# Side-chain swaps in an antibody Fv against a viral glutaredoxin

The surface this antibody Fv covers on its target, a viral glutaredoxin, consists mostly of loops, with adjoining stretches of strand and helix. It presents a hydrophobic patch rich in phenylalanine, a proline-containing loop with accessible backbone groups, and an arginine-bearing edge. All structures and outcomes here are computed rather than measured, so each effect on binding is a prediction.

Target sequence: MKIEIYGIPEELFKCPGCIAAVDFCKSYSFDYEFIPVLIKDESPIGFRYDIERIDECKTRANKDTRPRQYPQIFVDDKWIGGYQTFKEKYEAGEL

Starting design: VH: QVQLVQSGAEVKKPGSSVKVSCKASGGSDAIIGISWVRQAPGQGLEYLGYIIPRYDKTRYNQKFKGRVTITADKSTSTAYMELSSLRSEDTAVYYCARSEYTEDYDSPFGYWGQGTMVTVSS VL: DVVMTQSPLSLPVTLGQPASISCRSSQSLLYFNGNNMLYWFQQRPGQSPRRLIYKASNRSSGVPDRFSGSGSGTDFTLKISRVEAEDVGVYYCMQYLRFPLTFGQGTKLEIK

Computed backbone of the complex, before any changes:
């Protein structure tokens, strides 16, 4: 099972869904890739958007607009959604 | 239809603290920053710091040496600025201002509260 | 801190005439994406500040086209092509490239 998590790195912000998705993968010893959509920089708010990764996420999810919420989770190249949906589908055996 | 409404004027003694509220109305999917700016009578604008409530991320102007604390209550859409160890030079109008950040644009200081007069006198 | 210096600090203007306000920063405000992170605000008497110009040259919504911003790097200008009575107030530049955010001293525009 190939898991990819587009999300906000906790070194920048506390993203509860992002943290929970990573912790869920670790607790089950799943292989996963965390793909940060924000990059730390010297701007006043301390970050900038990684537009390339965000547009990649949008395209892979077959959406017309950029994601407004994170994490965005993919399993075997299929868009699942956020952490709660990922957890529920796994627990229901639907992944 | 964003509107920022601040708490009422305050008169404080030196050495005390003040906590000013800023209630925001109007939703957005953007990352929201609430900044605090003050203006002493007849003077210019001075930046205190900000909070990004979604992530509980704060950053403060070091000029205030830890005297300022900015918090937010997401359930009431209200931000707070607390300034401690008040001095007479802290007498000012305190403004909150809302910034919006998206992948397509950033909109700093697009909306301002009405201001809260804080007077520090003995 | 980035120091923002405005000139003039006091600007008496005859109605209908142009006005020009200069803002200089102690370091370049050019961001890696090509934007100049310089903003202009108007504060009418007794009111909160209102954003006029974002990223050096873009008018905010509802701002009349007699207001224009220009400049790059360290030198910026706000122009009013024909001053009207409602333009009385104090004008501030602000940089949004380095924390803490800093403002110019303000330019008080008055009608002669």
């Amino acid at each position: 099972m190939k898991i990819e998590i587009y999300g906000i790195p906790e070194e920048l912000f506390k993203c509860p869904g992002c943290i929970a998705a990573v912790d869920f993968c670790k607790s089950y010893s799943f292989d996963y890739e965390f793909i940060p959509v924000l990059i730390k920089d010297e701007s006043p708010i301390g970050f900038r958007y990684d537009i390339e990764r965000i547009d990649e996420c949008k395209t892979r999810a077959n959406k017309d607009t950029r994601p407004r919420q994170y994490p965005q989770i993919f399993v075997d190249d299929k868009w699942i959604g956020g952490y709660q949906t990922f957890k529920e589908k796994y627990e229901a055996g639907e992944l | 239809q964003v509107q920022l409404v601040q708490s009422g004027a305050e008169v404080k003694k030196p050495g005390s603290s003040v906590k000013v509220s800023c209630k925001a109305s109007g939703g957005s999917d953007a990352i929201i920053g609430i900044s605090w700016v003050r203006q002493a009578p007849g003077q210019g604008l001075e930046y205190l710091g900000y909070i990004i409530p979604r992530y509980d991320k704060t950053r403060y102007n070091q000029k205030f040496k830890g005297r300022v604390t900015i918090t937010a209550d997401k359930s009431t859409s209200t931000a707070y600025m607390e300034l401690s160890s008040l001095r007479s030079e802290d007498t000012a109008v305190y403004y909150c201002a809302r910034s919006e950040y998206t992948e397509d644009y950033d909109s700093p200081f697009g909306y301002w509260g009405q201001g809260t007069m804080v007077t520090v006198s003995s | 801190d980035v120091v923002m210096t405005q000139s003039p600090l006091s600007l008496p203007v005859t109605l209908g005439q142009p006005a020009s306000i200069s803002c200089r920063s102690s370091q370049s405000l050019l961001y890696f994406n090509g934007n100049n992170m310089l903003y202009w605000f108007q504060q009418r008497p007794g009111q909160s500040p209102r954003r006029l110009i974002y990223k050096a040259s873009n008018r905010s919504s509802g701002v009349p086209d007699r207001f224009s911003g220009s400049g790059s790097g360290t030198d910026f200008t706000l122009k009013i092509s024909r001053v009207e009575a409602e333009d009385v107030g104090v004008y501030y530049c602000m940089q949004y490239l380095r924390f803490p955010l800093t403002f110019g001293q303000g330019t008080k525009l008055e009608i002669k």

Numbering is sequential along each chain. Binder residues are labelled heavy or light, and all others belong to the target. Each mutant carries one swap and is compared with the template, meaning the best design up to that point.

## 1. Light N33D

Grafting light N33D onto the starting design improves its predicted grip on the target, and the mutant becomes the template. Neither asparagine nor aspartate at this CDR-L1 position keeps a steady contact with the target, so contacts do not explain the gain. A longer-range attraction to the target's arginines or an effect on loop shape is possible.

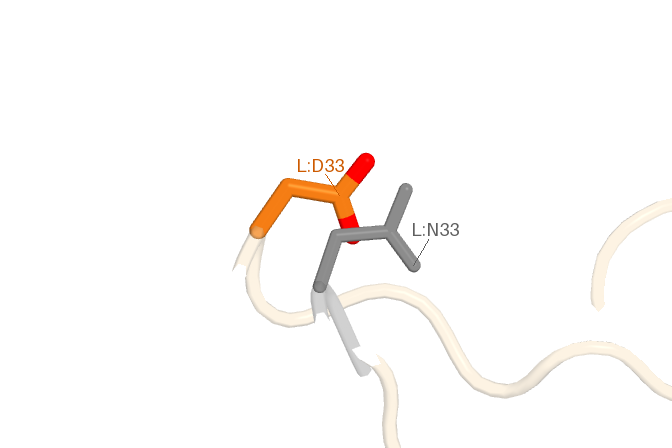
Light N33D, with no target residue near enough to draw; close-ups show the old side chain in gray, the new one in orange and any target residues in blue. These views use one predicted model apiece and draw its polar contacts as dashes; a bond that most other predictions lack is treated as absent in the text.

## 2. Heavy Y55L

Heavy Y55L seems not to matter for modelled binding, and the template keeps tyrosine. In CDR-H2, the tyrosine rests against target Phe13, while leucine reaches both Phe13 and Phe47. Nearby, heavy Arg54 takes over from heavy Lys57 on Phe13, and heavy Ile52 meets Ile45. However, heavy Tyr50 loses its hydrogen bond to the Ile45 backbone and light Phe99 leaves Pro44. The patch appears to accept another hydrophobic side chain, with gains and losses roughly cancelling.

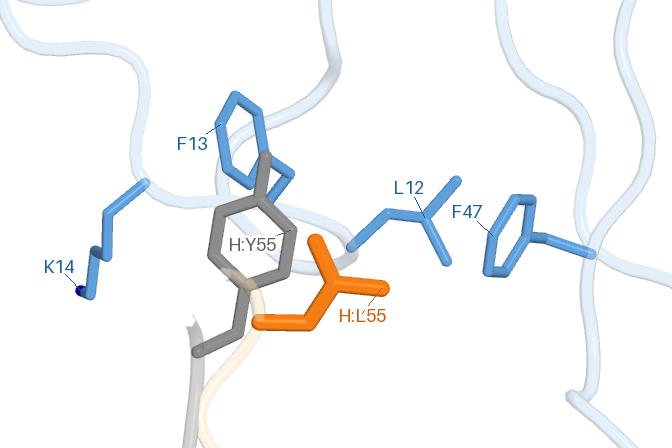
Heavy Y55L beside target Leu12, Phe13, Lys14 and Phe47.

## 3. Light N35D

Predicted binding after light N35D is weaker, and the swap is dropped. This CDR-L1 asparagine has no persistent target contact, and the mutant cannot be placed on the target with confidence, so the cause is uncertain. The asparagine may support the loop's conformation in a way that a charged side chain cannot.

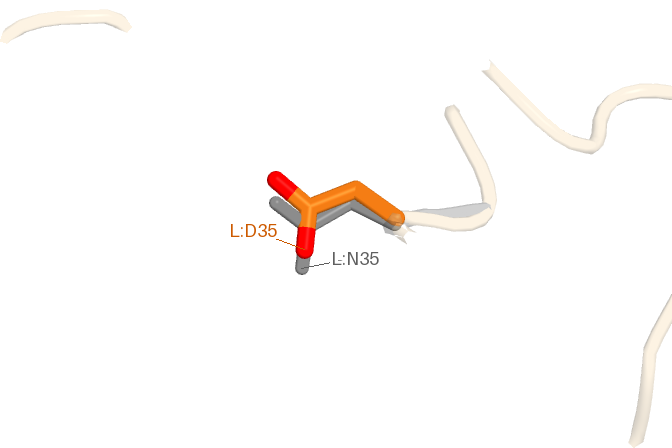
Light N35D laid onto the template's pose, with no target residue close enough to appear.

## 4. Heavy E103P

Introducing heavy E103P greatly tightens the computed grip, and this mutant becomes the template. The CDR-H3 glutamate lies against target Tyr49 and Arg66 and forms a salt bridge with Arg68. Proline gives up the bridge but keeps that packing and the hydrogen bond from its own backbone to Arg66, and it also reaches Ile54 in a target helix.

Elsewhere, heavy Asp29 settles against Arg68 and heavy Tyr55 against Lys14, while heavy Tyr50 loses its bond to the Ile45 backbone. The compact nonpolar ring probably suits the surface formed by Tyr49 and Ile54, and it may also hold the loop in a shape that fits the target.

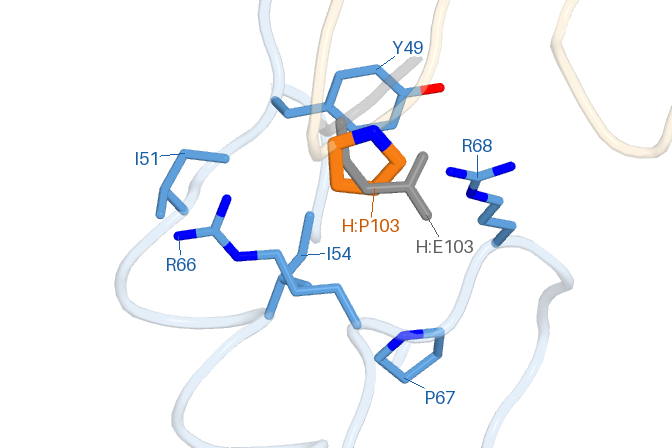
Heavy E103P among target Tyr49, Ile51, Ile54, Arg66, Pro67 and Arg68.

## 5. Heavy Y55R

Heavy Y55R appears to hurt predicted binding severely and is not kept. Tyrosine contacts target Phe13 and Lys14, whereas arginine lies along Leu12 and Phe13 and hydrogen-bonds to the backbone of Glu11 and Leu12. Heavy Ile31 and heavy Arg54 gain packing, but heavy Lys57 leaves Phe13 and light Phe99 leaves Pro44. Since leucine is tolerated here, the likely problem is the cost of placing a charge on a hydrophobic patch close to Lys14, which the new bonds do not repay.

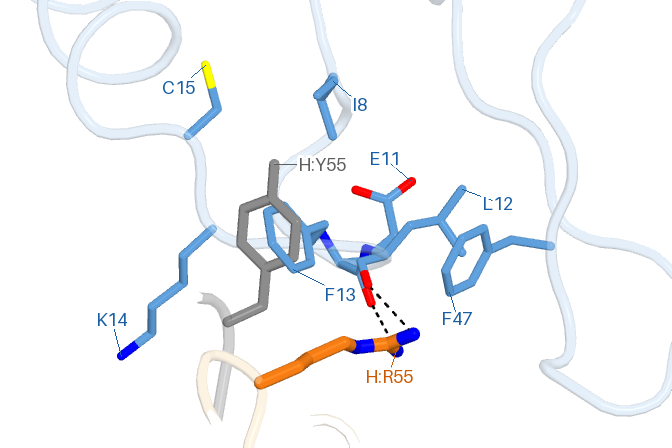
Heavy Y55R with target Ile8, Phe47 and the stretch from Glu11 to Cys15.

## 6. Heavy P103W

Modelled binding after heavy P103W is far weaker, so proline stays. Tryptophan retains contact with target Tyr49, Ile54 and Arg66 and spreads onto Ile51, Pro67 and Arg68, but the backbone hydrogen bond to Arg66 disappears. Both glutamate and proline allow that bond. The bulky indole plausibly displaces the loop while removing proline's restraint, and covering more surface does not compensate.

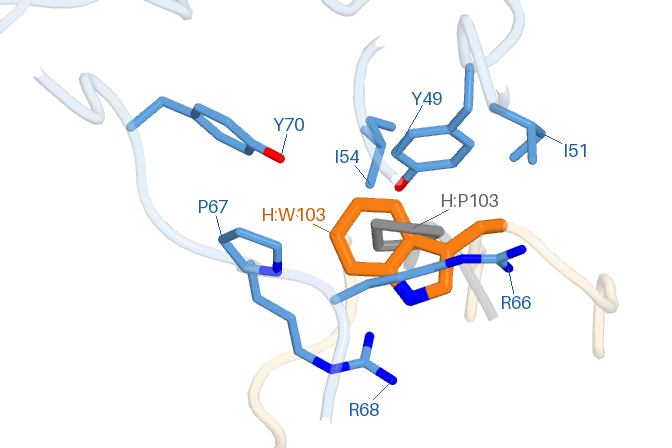
Heavy P103W with target Tyr49, Ile51, Ile54, Arg66, Pro67, Arg68 and Tyr70.

## 7. Heavy T102P

Grafting heavy T102P onto the template sharply loosens its predicted grip, and the swap is discarded. Threonine sits against target Arg68, whereas proline only grazes Arg68 and Tyr49. Heavy Asp104 also loses its salt bridge to Arg68, and heavy Tyr55 its contact with Lys14. Proline restricts backbone angles and removes an amide hydrogen, so a constraint that suits the next position may distort CDR-H3 here.

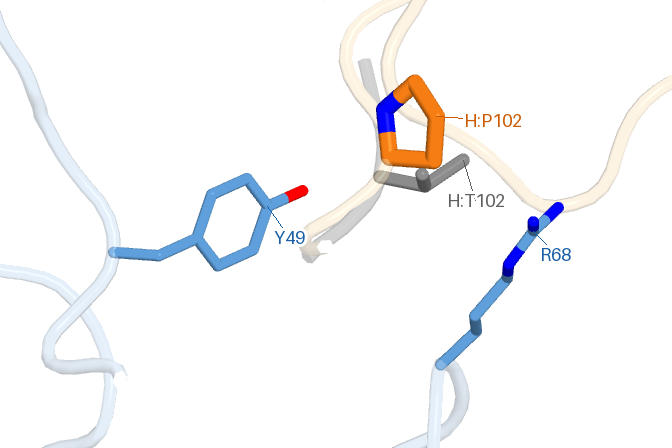
Heavy T102P beside target Tyr49 and Arg68.

## 8. Light F32V

Light F32V seems to make little difference to computed binding and is not carried forward. Valine, like phenylalanine, leans on target Arg48 from CDR-L1, and neighbouring light Tyr31 picks up contacts with Ser43 and Arg48. The aromatic ring appears dispensable, perhaps because its neighbour partly fills the space.

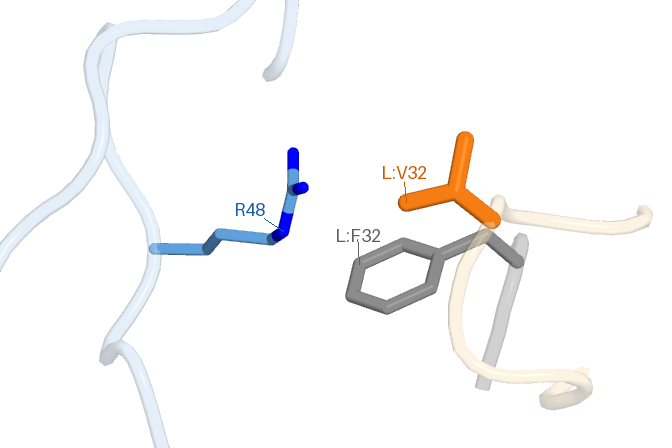
Light F32V next to target Arg48.

## 9. Heavy D104Y

Binding after heavy D104Y is expected to be weaker, and the template keeps aspartate. This CDR-H3 carboxylate forms salt bridges with target Arg66 and Arg68. Tyrosine instead lies against Arg66 and hydrogen-bonds to its backbone, while heavy Tyr50 regains its bond to Ile45 and heavy Pro103 touches Arg68. These neutral contacts seem a poor exchange for charge pairing on so basic a loop.

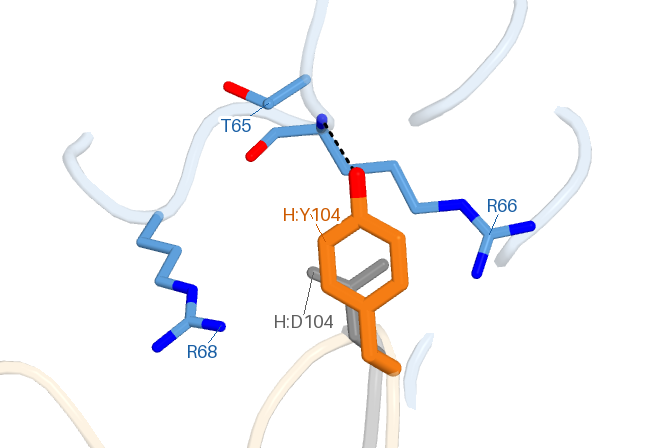
Heavy D104Y with target Thr65, Arg66 and Arg68.

## 10. Heavy T102W

Placing heavy T102W on the template loosens its modelled grip, so threonine remains. Tryptophan still contacts target Arg68, but the surrounding polar network frays. Heavy Asp29 loses its salt bridge to Arg68, and Arg66 loses both its backbone bond from heavy Pro103 and its bridge to heavy Asp104. Together with the proline mutant, this suggests that threonine matters largely by letting its neighbours reach the arginines.

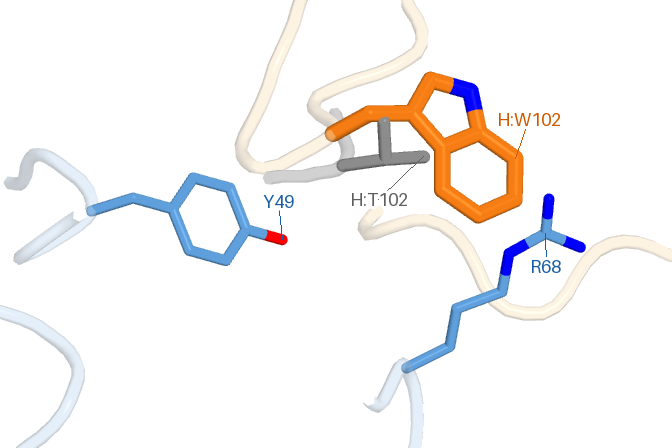
Heavy T102W near target Tyr49 and Arg68.

## 11. Light R98Y

Light R98Y appears neutral for predicted binding, and the template is unchanged. The CDR-L3 arginine only brushes target Glu42 and Pro44, and tyrosine makes a similarly marginal approach to Pro44. The arginine forms no steady salt bridge with Glu42, which may be why removing its charge costs little.

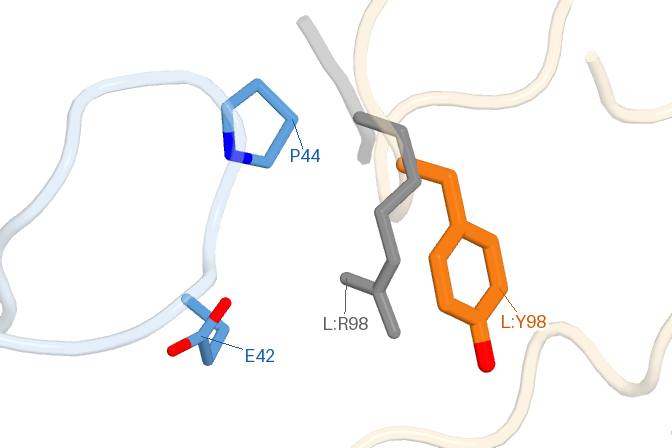
Light R98Y with target Glu42 and Pro44.

## 12. Light F32E

Computed binding after light F32E is about the same, and phenylalanine is retained. Glutamate replaces the ring's packing against target Arg48 with a salt bridge, but it also comes close to the negatively charged Asp41. Attraction and repulsion may offset each other on this surface of mixed charge. Given the valine result, the position may also simply be permissive.

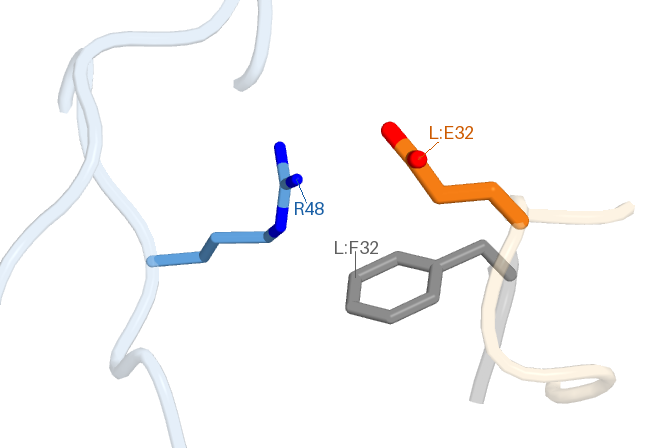
Light F32E beside target Arg48.

## 13. Heavy R59Y

Grafting heavy R59Y onto the template greatly weakens its predicted hold, and the swap is rejected. From CDR-H2, arginine hydrogen-bonds to the backbone of target Pro44. Tyrosine finds no lasting contact, the Fv shifts on the target, and heavy Tyr55 parts from Lys14. The long, flexible hydrogen-bond donor probably helps to set the binder's orientation, a role that a rigid phenol cannot fill from the same position.

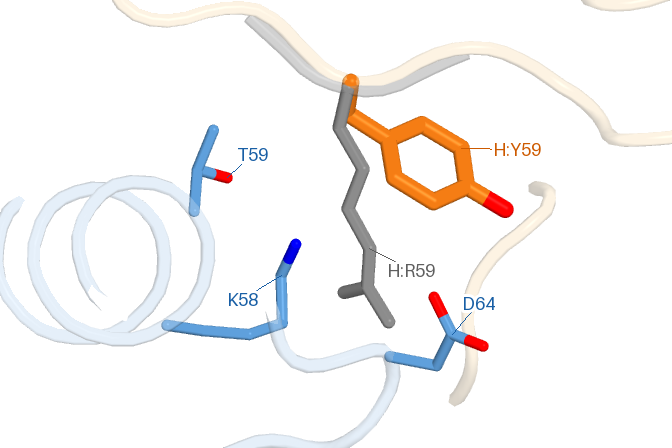
Heavy R59Y with the template laid onto the mutant's pose, showing target Lys58, Thr59 and Asp64.

## 14. Heavy Y55F

Heavy Y55F seems to help modelled binding, and the mutant becomes the template. Tyrosine contacts target Phe13 and Lys14, while phenylalanine nestles among Ile8, Phe13 and Phe47. Heavy Ile52 also gains contact with Ile45 and Phe47, although light Phe99 leaves Pro44. Removing the hydroxyl likely lets the ring enter the hydrophobic patch without burying a polar group. That reading fits the other swaps here, since the smaller leucine only matches tyrosine and the charged arginine fares far worse.

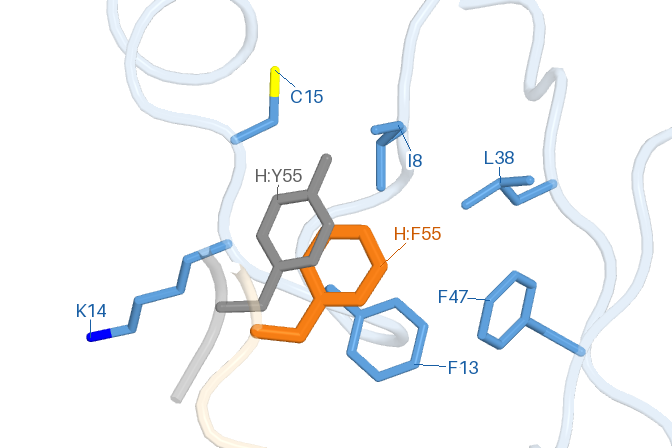
Heavy Y55F among target Ile8, Phe13, Lys14, Cys15, Leu38 and Phe47.

## 15. Heavy G33A

Predicted binding after heavy G33A is essentially unchanged, so glycine stays. This CDR-H1 glycine has no steady partner on the target, and the added methyl group just skims Ile45. Heavy Tyr50 and heavy Arg59 gain hydrogen bonds to the backbone of Ile45 and Ser43, respectively. Meanwhile, Phe47 gains contact with heavy Tyr101 but loses heavy Ile52 and heavy Phe55. The contacts appear to be redistributed without net benefit.

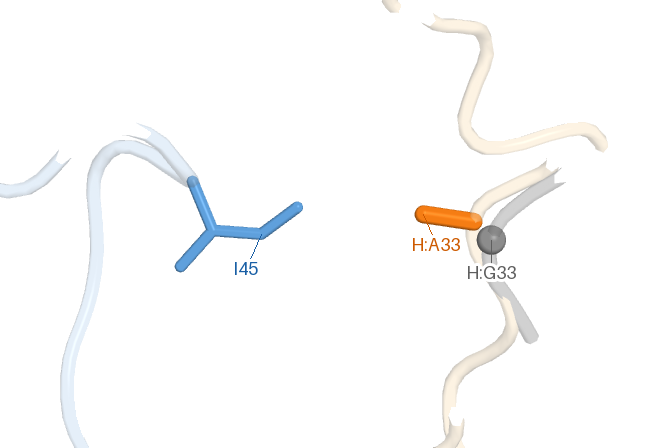
Heavy G33A next to target Ile45.

## 16. Heavy Y50D

Introducing heavy Y50D loosens the template's computed grip, and the swap is not kept. The CDR-H2 tyrosine covers target Pro44 and Ile45 and hydrogen-bonds to the Pro44 backbone, whereas aspartate holds no stable contact. Heavy Arg59 moves against Pro44 and Ile45, but heavy Phe55 loses Phe47. Aspartate is probably too short and polar to cover this loop, and its carboxylate cannot donate a hydrogen bond to a backbone carbonyl.

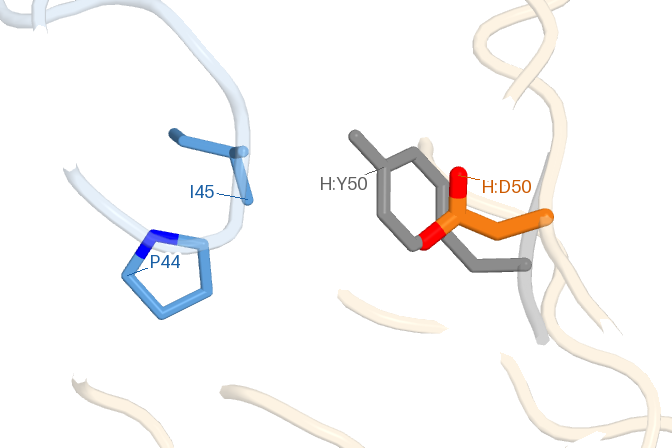
Heavy Y50D beside target Pro44 and Ile45.

## The final template and what the target favors

The best design of the series combines light N33D, heavy E103P and heavy Y55F. Its predicted binding is far better than that of the start, and its interface is modelled with confidence.

Final design: VH: QVQLVQSGAEVKKPGSSVKVSCKASGGSDAIIGISWVRQAPGQGLEYLGYIIPRFDKTRYNQKFKGRVTITADKSTSTAYMELSSLRSEDTAVYYCARSEYTPDYDSPFGYWGQGTMVTVSS VL: DVVMTQSPLSLPVTLGQPASISCRSSQSLLYFDGNNMLYWFQQRPGQSPRRLIYKASNRSSGVPDRFSGSGSGTDFTLKISRVEAEDVGVYYCMQYLRFPLTFGQGTKLEIK

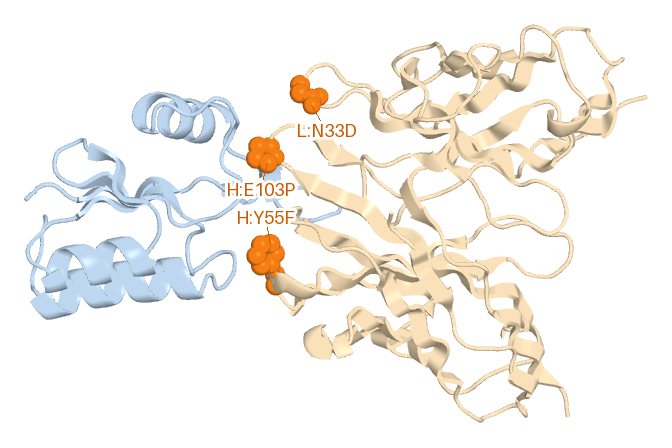
The whole final complex, with the target in pale blue, the binder in pale orange and the side chains that differ from the start as orange spheres.

The predictions favor an interface carried mainly by CDR-H2 and CDR-H3. The patch formed by target Ile8, Phe13 and Phe47 prefers a nonpolar aromatic ring at heavy 55, supported by heavy Ile31 and heavy Ile52. The Pro44 loop favors donors long enough to reach its backbone, namely heavy Tyr50 and heavy Arg59, with light Tyr96 and light Leu101 packed alongside. Around Tyr49, Ile54, Arg66 and Arg68, the preferred arrangement is a small threonine at heavy 102, a compact proline at heavy 103 and a carboxylate at heavy 104, with heavy Asp29 adding further charge pairing.

On the light chain, the predictions favor aspartate at 33 and asparagine at 35 for reasons the contacts do not reveal, while light 32 and light 98 tolerate the swaps tried. They argue against a positive charge at heavy 55, bulky rings at heavy 102 or 103, proline at heavy 102, and loss of the acid at heavy 104 or the donors at heavy 50 and 59. On this target, extra contact area is not expected to help when it costs the polar bonds that position the loops.